Interviewer: The target is a DUF2187 domain-containing protein from Vagococcus, possibly just one domain of it.

Target sequence: MEADKIEVGQTYTCESPLLKKSFKGTVEKIYDLSVLVDVHEFEDTDAKKVDDLNGRLVVPFYSVNPS

Starting nanobody, numbered sequentially like the target: QVQLQESGGGLVQPGGSLRLSCAASGSVTYIYSAGWYRQAPGKQREQVATIGSAGTPSYADSVKGRFTISRDNAKNTVYLQMNSLKPEDTAVYYCNANVRLLSGRYVNSWGQGTQVTVSS

Backbone model:
């Protein structure tokens, strides 16, 4: 997703090599090439990893998609 | 396994306030994330507000600055503070939550809905 279209407080469909499936995350902070997201929804198979990450992870802009 | 019980709906005048509550009970360890949704007659259900595992809120444009979502993890309860209510906020409000069960599994559940009516 283009950086100027990403908004803090908006929920997007995201992907990460740290998780097996796509998930929904709410943007907490925008960095130069990535965003910090608060995980809102995820597949059960990712539950332990999401707990280990305390519900937050960094996602590059290219892995953020419109909801 | 889990029940979401909504409360706090009712009739209020324009400009008034209401606070909705959504309490999770049953085989629940905690609420991971949650949201409030609303449906007016003849309309599709729409997202009003959500809150993630770290507490990050998200709001529909139509309610920004007027509504506040929050949660009390100790009570397994999610709230929606609704201020400056308008007639167009009239709808049935539903709680949706992703909860972690005692088994360690995650499930998504809906409440039954609570009516909010904003009218003089």
């Amino acid at each position: 997703m283009e950086a100027d279209k990403i908004e803090v407080g908006q929920t997007y469909t995201c992907e990460s090599p740290l998780l097996k499936k796509s998930f929904k995350g709410t943007v907490e902070k925008i960095y130069d090439l990535s965003v910090l997201v608060d995980v809102h929804e995820f597949e059960d198979t990712d539950a332990k990893k999401v707990d280990d990450l305390n519900g937050r992870l960094v996602v590059p802009f290219y892995s953020v998609n419109p909801s | 396994q889990v029940q979401l019980q909504e409360s706090g709906g009712g009739l209020v005048q324009p400009g008034g306030s209401l606070r909705l509550s959504c309490a999770a009970s049953g085989s629940v360890t905690y609420i991971y994330s949650a949201g409030w949704y609303r449906q007016a007659p003849g309309k599709q259900r729409e997202q009003v507000a959500t809150i993630g595992s770290a507490g990050t809120p998200s709001y529909a444009d139509s309610v920004k600055g007027r509504f506040t979502i929050s949660r009390d993890n100790a009570k397994n309860t999610v709230y929606l503070q609704m201020n400056s209510l308008k007639p167009e906020d009239t709808a049935v409000y539903y709680c949706n939550a992703n909860v972690r069960l005692l088994s360690g599994r995650y499930v998504n559940s809906w409440g039954q809905g609570t009516q909010v009516t904003v009218s003089s």

Designer: All structures and binding effects here are computed predictions, with no experimental measurements behind them.

Interviewer: The first candidate is A54L, in CDR2. The alanine rests against target D38 and R56, and its backbone hydrogen-bonds to D38. Is affinity likely to rise or fall?

Designer: It is likely to fall, so the starting design remains our reference. The variant has no reliable placement on the target. Leucine may be too bulky to fit beside those charged side chains.

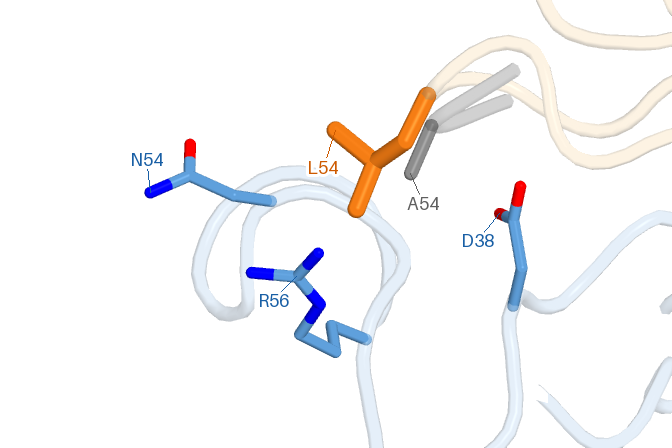
A54L near target D38, N54 and R56, with the old side chain gray, the new one orange and target residues blue. Dashes in these pictures mark polar contacts in a single prediction; some don't hold up in repeat predictions, and the text doesn't count them.

Interviewer: Next door, binder G55 also makes a backbone hydrogen bond to target D38. Is G55V a stronger binder?

Designer: No, it is predicted to be weaker, and its position is again uncertain. Glycine allows backbone angles that valine resists, and this turn may need them.

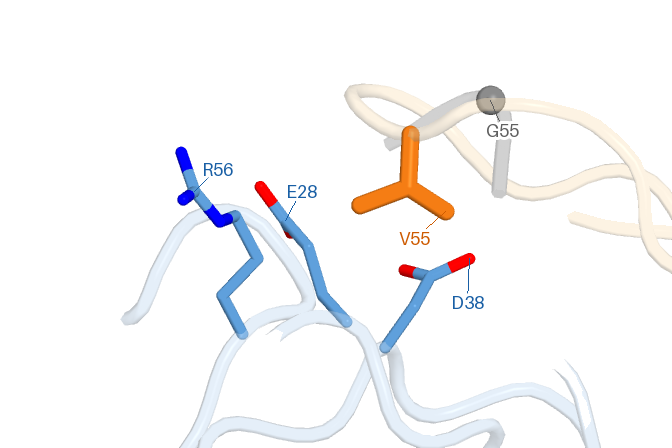
G55V with target E28, D38 and R56.

Interviewer: In CDR1, Y30 only grazes target D51. Does Y30R make the binder less effective?

Designer: No, it is predicted to be more effective, and it becomes the reference. R30 forms a salt bridge with D51, a plausible source of the gain. Binder Y32 also comes against D51, and binder Y106 adds a hydrogen bond to the backbone of target F42.

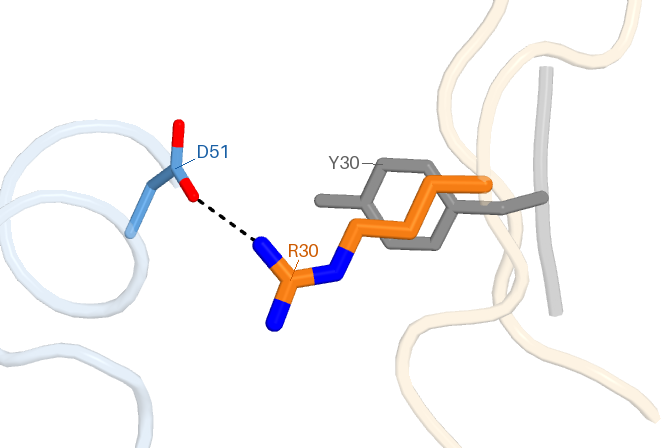
Y30R with target D51.

Interviewer: Binder S58 hydrogen-bonds to target T11 and the backbone of G9. Would S58D gain or lose affinity?

Designer: Likely neither, so the reference keeps serine. The aspartate lies against target G9 and Q10 and bonds to both the side chain and backbone of T11. It seems to trade one set of polar contacts for a comparable one.

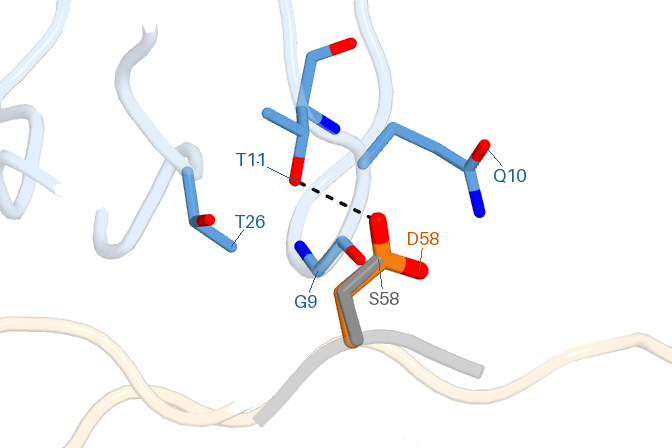
S58D with target G9, Q10, T11 and T26.

Interviewer: Back in CDR1, Y32 sits against target F42 and D51. Does Y32I bind more strongly?

Designer: Yes, much more strongly in the prediction, and Y30R+Y32I is the new reference. Isoleucine touches the same residues, but the binder shifts. Its T50 and the backbones of G52 and T56 gain hydrogen bonds to target H40, while binder S53 loses its bonds to target V39 and binder G55 its bond to D38. I infer that a more compact hydrophobic side chain lets CDR2 settle around H40.

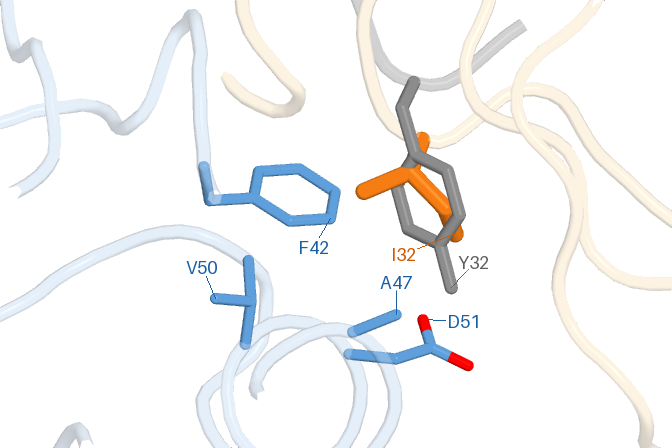
Y32I with target F42, A47, V50 and D51.

Interviewer: Take that backbone bond from binder G52 to target H40. Does G52Q make binding less effective?

Designer: Yes, far less effective by prediction. Glutamine only brushes target D38, V39, H40 and G55. Binder S58 picks up contact with H40, but S33 loses its hold there and I32 leaves target F42. The added side chain probably wedges the surfaces apart.

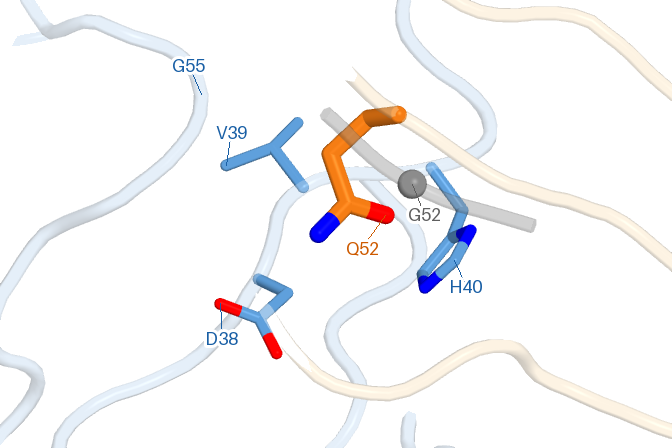
G52Q with target D38, V39, H40 and G55.

Interviewer: Binder S53 uses its backbone to bond to target D38. Which way does affinity go with S53N?

Designer: It probably holds, and the reference is unchanged. Asparagine keeps that bond, leans on target N54 and hydrogen-bonds to its backbone. Binder G55 also regains its bond to D38. The additions bring no clear predicted benefit, but a neutral polar side chain appears to fit.

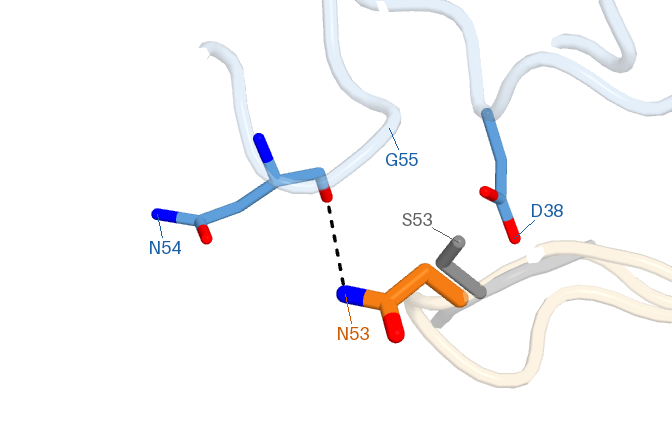
S53N with target D38, N54 and G55.

Interviewer: In CDR3, N108 makes glancing contact with target D44. Is N108R a stronger binder?

Designer: No, it is predicted to be far weaker, with no dependable binding arrangement. Arginine near aspartate looks attractive, and the contacts don't explain this result.

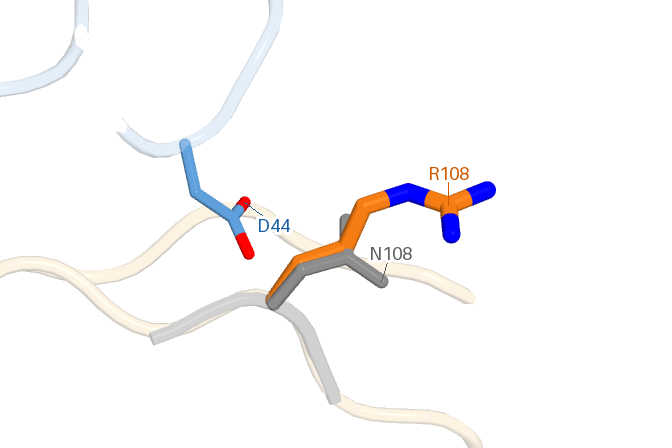
N108R laid onto the reference pose, with target D44.

Interviewer: Return to binder S53 and its backbone bond to target D38. Is S53D less effective?

Designer: Yes, it is expected to be much less effective. The backbone bond survives and the aspartate touches target N54, but it puts a negative charge close to target D51. Since the similarly sized asparagine is tolerated, repulsion is the likely cause.

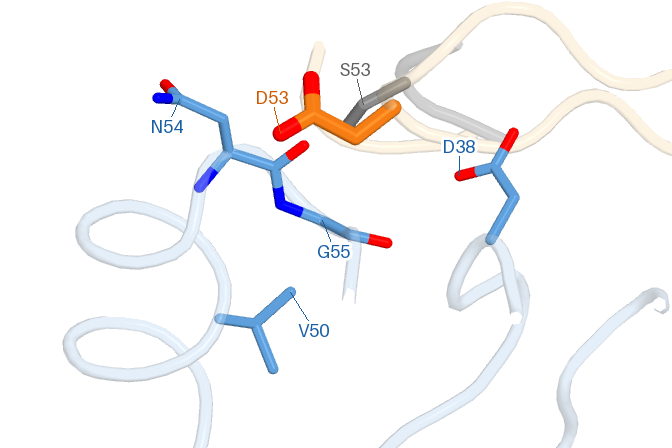
S53D with target D38, V50, N54 and G55.

Interviewer: Binder Y106, in CDR3, lies along target A47, K48 and D51 on a helix, and hydrogen-bonds to D51. Is Y106D likely to gain or lose affinity?

Designer: Likely to lose a great deal, and it finds no convincing position on the target. Aspartate gives up the ring's broad surface and would bring negative charge toward target D44 and D51, which may repel it.

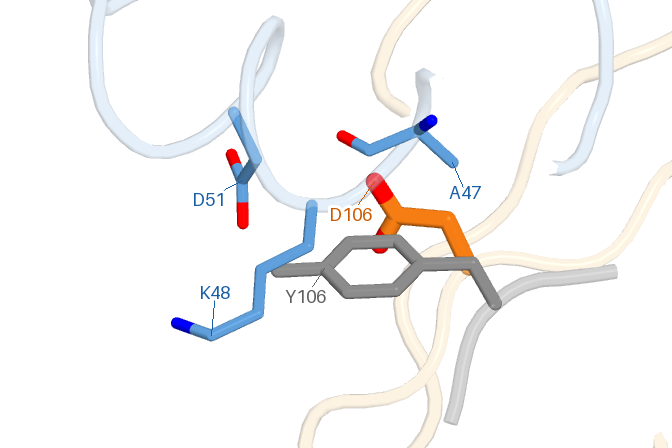
Y106D laid onto the reference pose, with target A47, K48 and D51.

Interviewer: Does N108K, replacing the asparagine that skims target D44, give a stronger binder?

Designer: No, it is predicted to bind about as well, so asparagine stays. Lysine also just skims D44, without a salt bridge, while binder Q47 gains a hydrogen bond to target E41. Positive charge alone therefore seems unable to account for the arginine result.

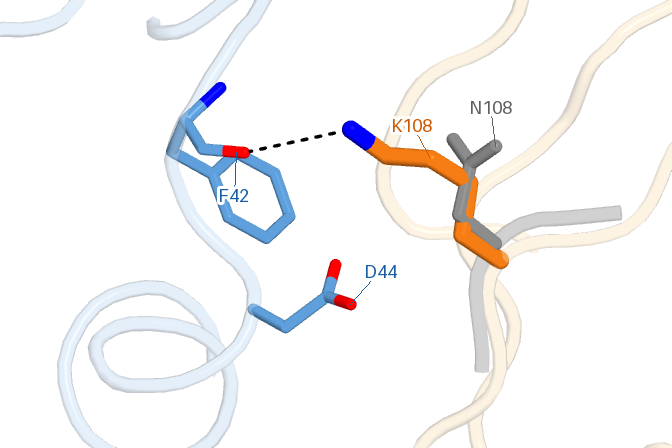
N108K with target F42 and D44.

Interviewer: Y106K replaces the tyrosine lying on target A47, K48 and D51. Does that make the binder less effective?

Designer: No, it is modelled as equally effective, and the reference keeps tyrosine. The binder shifts, with lysine resting on target F42 and D44, bonding to the F42 backbone and, through its own backbone, to D44. Binder A34 gains a bond to target H40 and S53 bonds to V39 again, but T50 and G52 lose their H40 bonds and I32 leaves D51. The changes appear to cancel. So the ring seems replaceable, and aspartate's charge or short reach is the likelier problem.

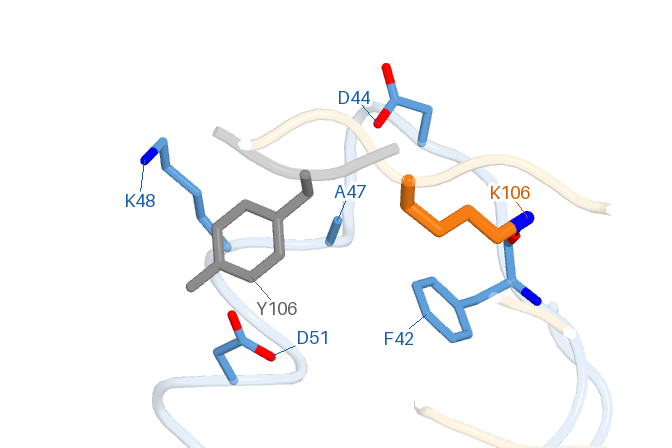
Y106K with target F42, D44, A47, K48 and D51.

Interviewer: Binder I32 nestles against target F42 and D51. Would affinity rise or fall with I32R?

Designer: It is likely to fall sharply, and the placement becomes unreliable. Even with D51 nearby, a long, charged side chain probably suits the space beside the F42 ring poorly.

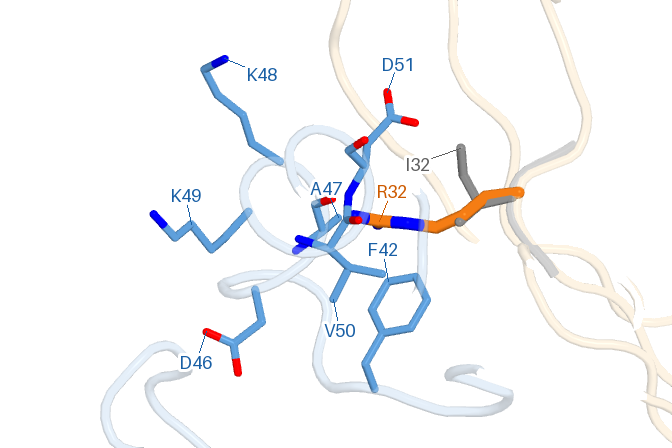
I32R laid onto the reference pose, with target F42, A47, V50, D51 and their neighbors.

Interviewer: And I32V, at that same contact with target F42 and D51: is it stronger?

Designer: No, the prediction is weaker binding. Valine still touches both. Binder G55 gains a backbone bond to target D38 and T56 a bond to E28, but S33 no longer presses against H40. Being one carbon smaller, valine may underfill a space that tyrosine overfills.

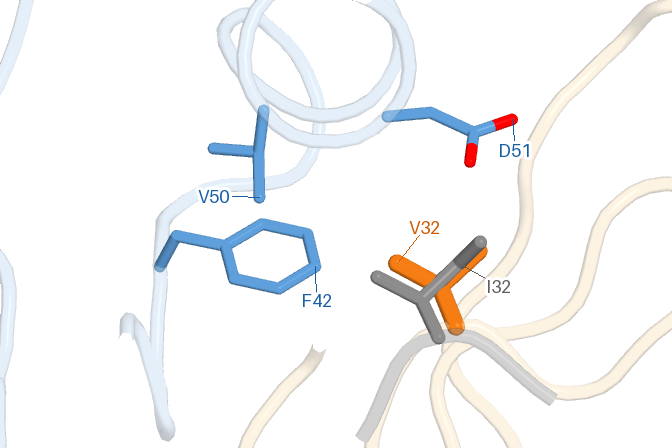
I32V with target F42, V50 and D51.

Interviewer: G52R replaces the glycine whose backbone bonds to target H40. Is that binder less effective?

Designer: Yes, far less effective in the prediction, with no well-defined way of docking. Taken with glutamine, this suggests there is no room for a long side chain, even a positive one near target D38.

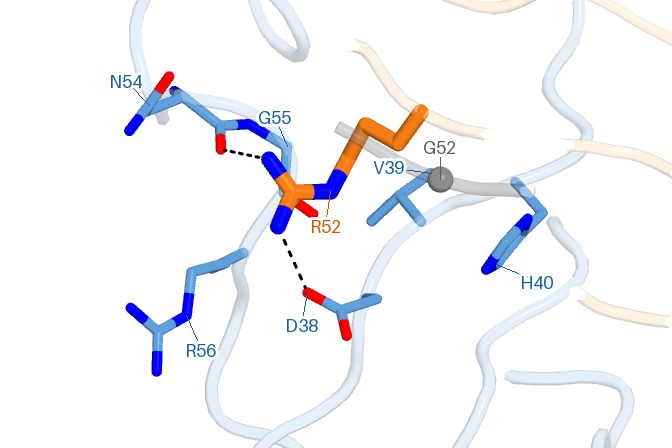
G52R laid onto the reference pose, with target D38, V39, H40, N54, G55 and R56.

Interviewer: Binder I51 has only a faint contact with target H40. Is I51L likely to gain or lose affinity?

Designer: Likely neither, so isoleucine stays. Leucine's contact is just as faint. Binder S53 gains bonds to the target V39 backbone and touches target G55, while S33 stops pressing on H40 and T56 leaves T26. This side chain probably supports the loop more than it engages the target.

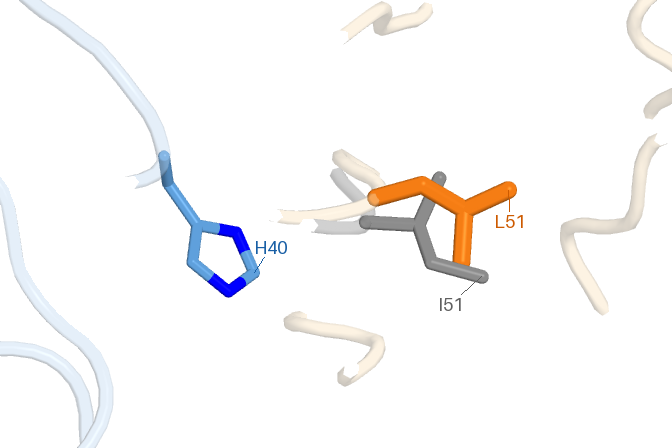
I51L with target H40.

Interviewer: In the current reference, binder S58 hydrogen-bonds to target T11. Does S58D give a stronger binder in this setting?

Designer: Yes, it is predicted to be stronger, and Y30R+Y32I+S58D becomes the reference. Aspartate keeps a hydrogen bond to T11 and also fits against it. This mutation is neutral without Y32I, so the shift that comes with isoleucine may position it better. Serine no longer has a bond to target G9 to give up, either.

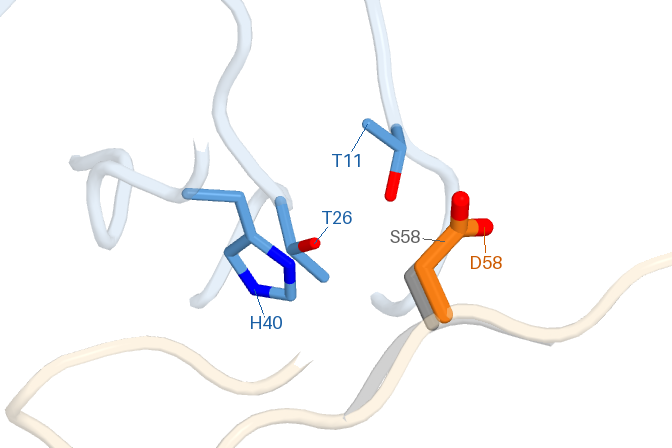
S58D with target T11, T26 and H40.

Interviewer: With D58 in place, binder I32 still contacts target F42 and D51. Does I32V now make the binder less effective?

Designer: Yes, it is again predicted to be less effective, so isoleucine stays. Valine has the same partners, and the contacts alone don't explain the loss, though looser filling would fit both valine results.

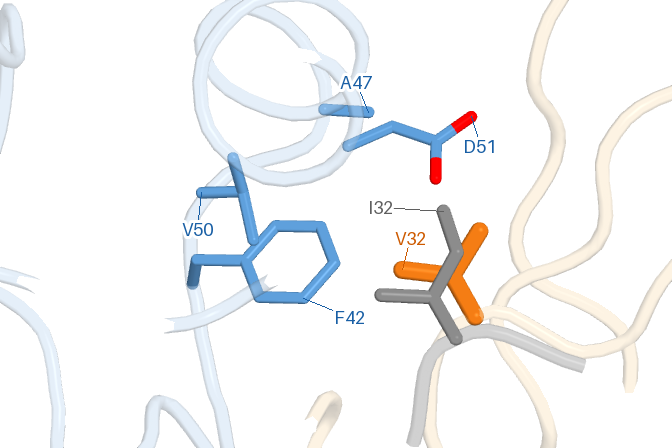
I32V in the D58 design, with target F42, A47, V50 and D51.

Interviewer: Which design is best overall?

Designer: Y30R+Y32I+S58D. It is predicted to bind far better than the starting nanobody, and its interface is modelled with confidence.

Final sequence: QVQLQESGGGLVQPGGSLRLSCAASGSVTRIISAGWYRQAPGKQREQVATIGSAGTPDYADSVKGRFTISRDNAKNTVYLQMNSLKPEDTAVYYCNANVRLLSGRYVNSWGQGTQVTVSS

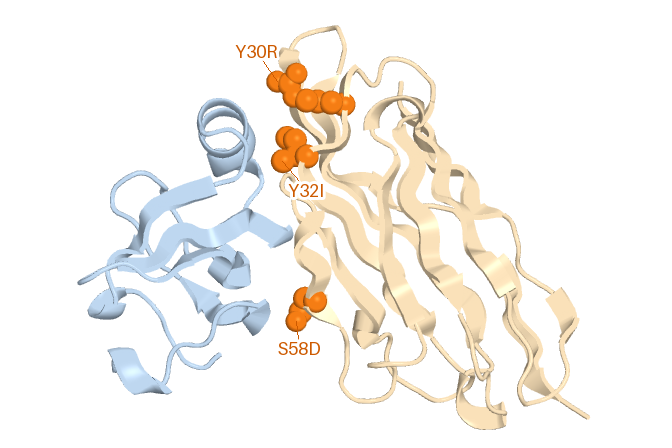
The final complex, with the target pale blue, the binder pale orange and side chains that differ from the start as orange spheres.

Interviewer: What does this target want from a binder?

Designer: The predictions favor a close fit to the target strand carrying D38 and H40. Binder residues 52 to 56 hydrogen-bond to those residues largely through their backbone, helped by the small polar side chains of S33, T50 and T56. Keeping glycine at binder positions 52 and 55 and alanine at 54 is favored, since every larger replacement tried lowers predicted affinity.

Beside target F42, binder position 32 does best with a medium-sized hydrophobic side chain: isoleucine comes out ahead of tyrosine, valine and arginine. Target D51 favors positive partners that can reach it, and both binder R30 and R100 form salt bridges with it in the final model. Binder position 106 takes tyrosine along the helix, or lysine in a shifted arrangement. At target T11, aspartate at binder position 58 is favored once I32 is present.

The predictions argue against negative charge at binder positions 53 and 106, and against adding arginine just because an acidic target residue is close. It helps at position 30, but carries a heavy predicted cost at 32, 52 and 108.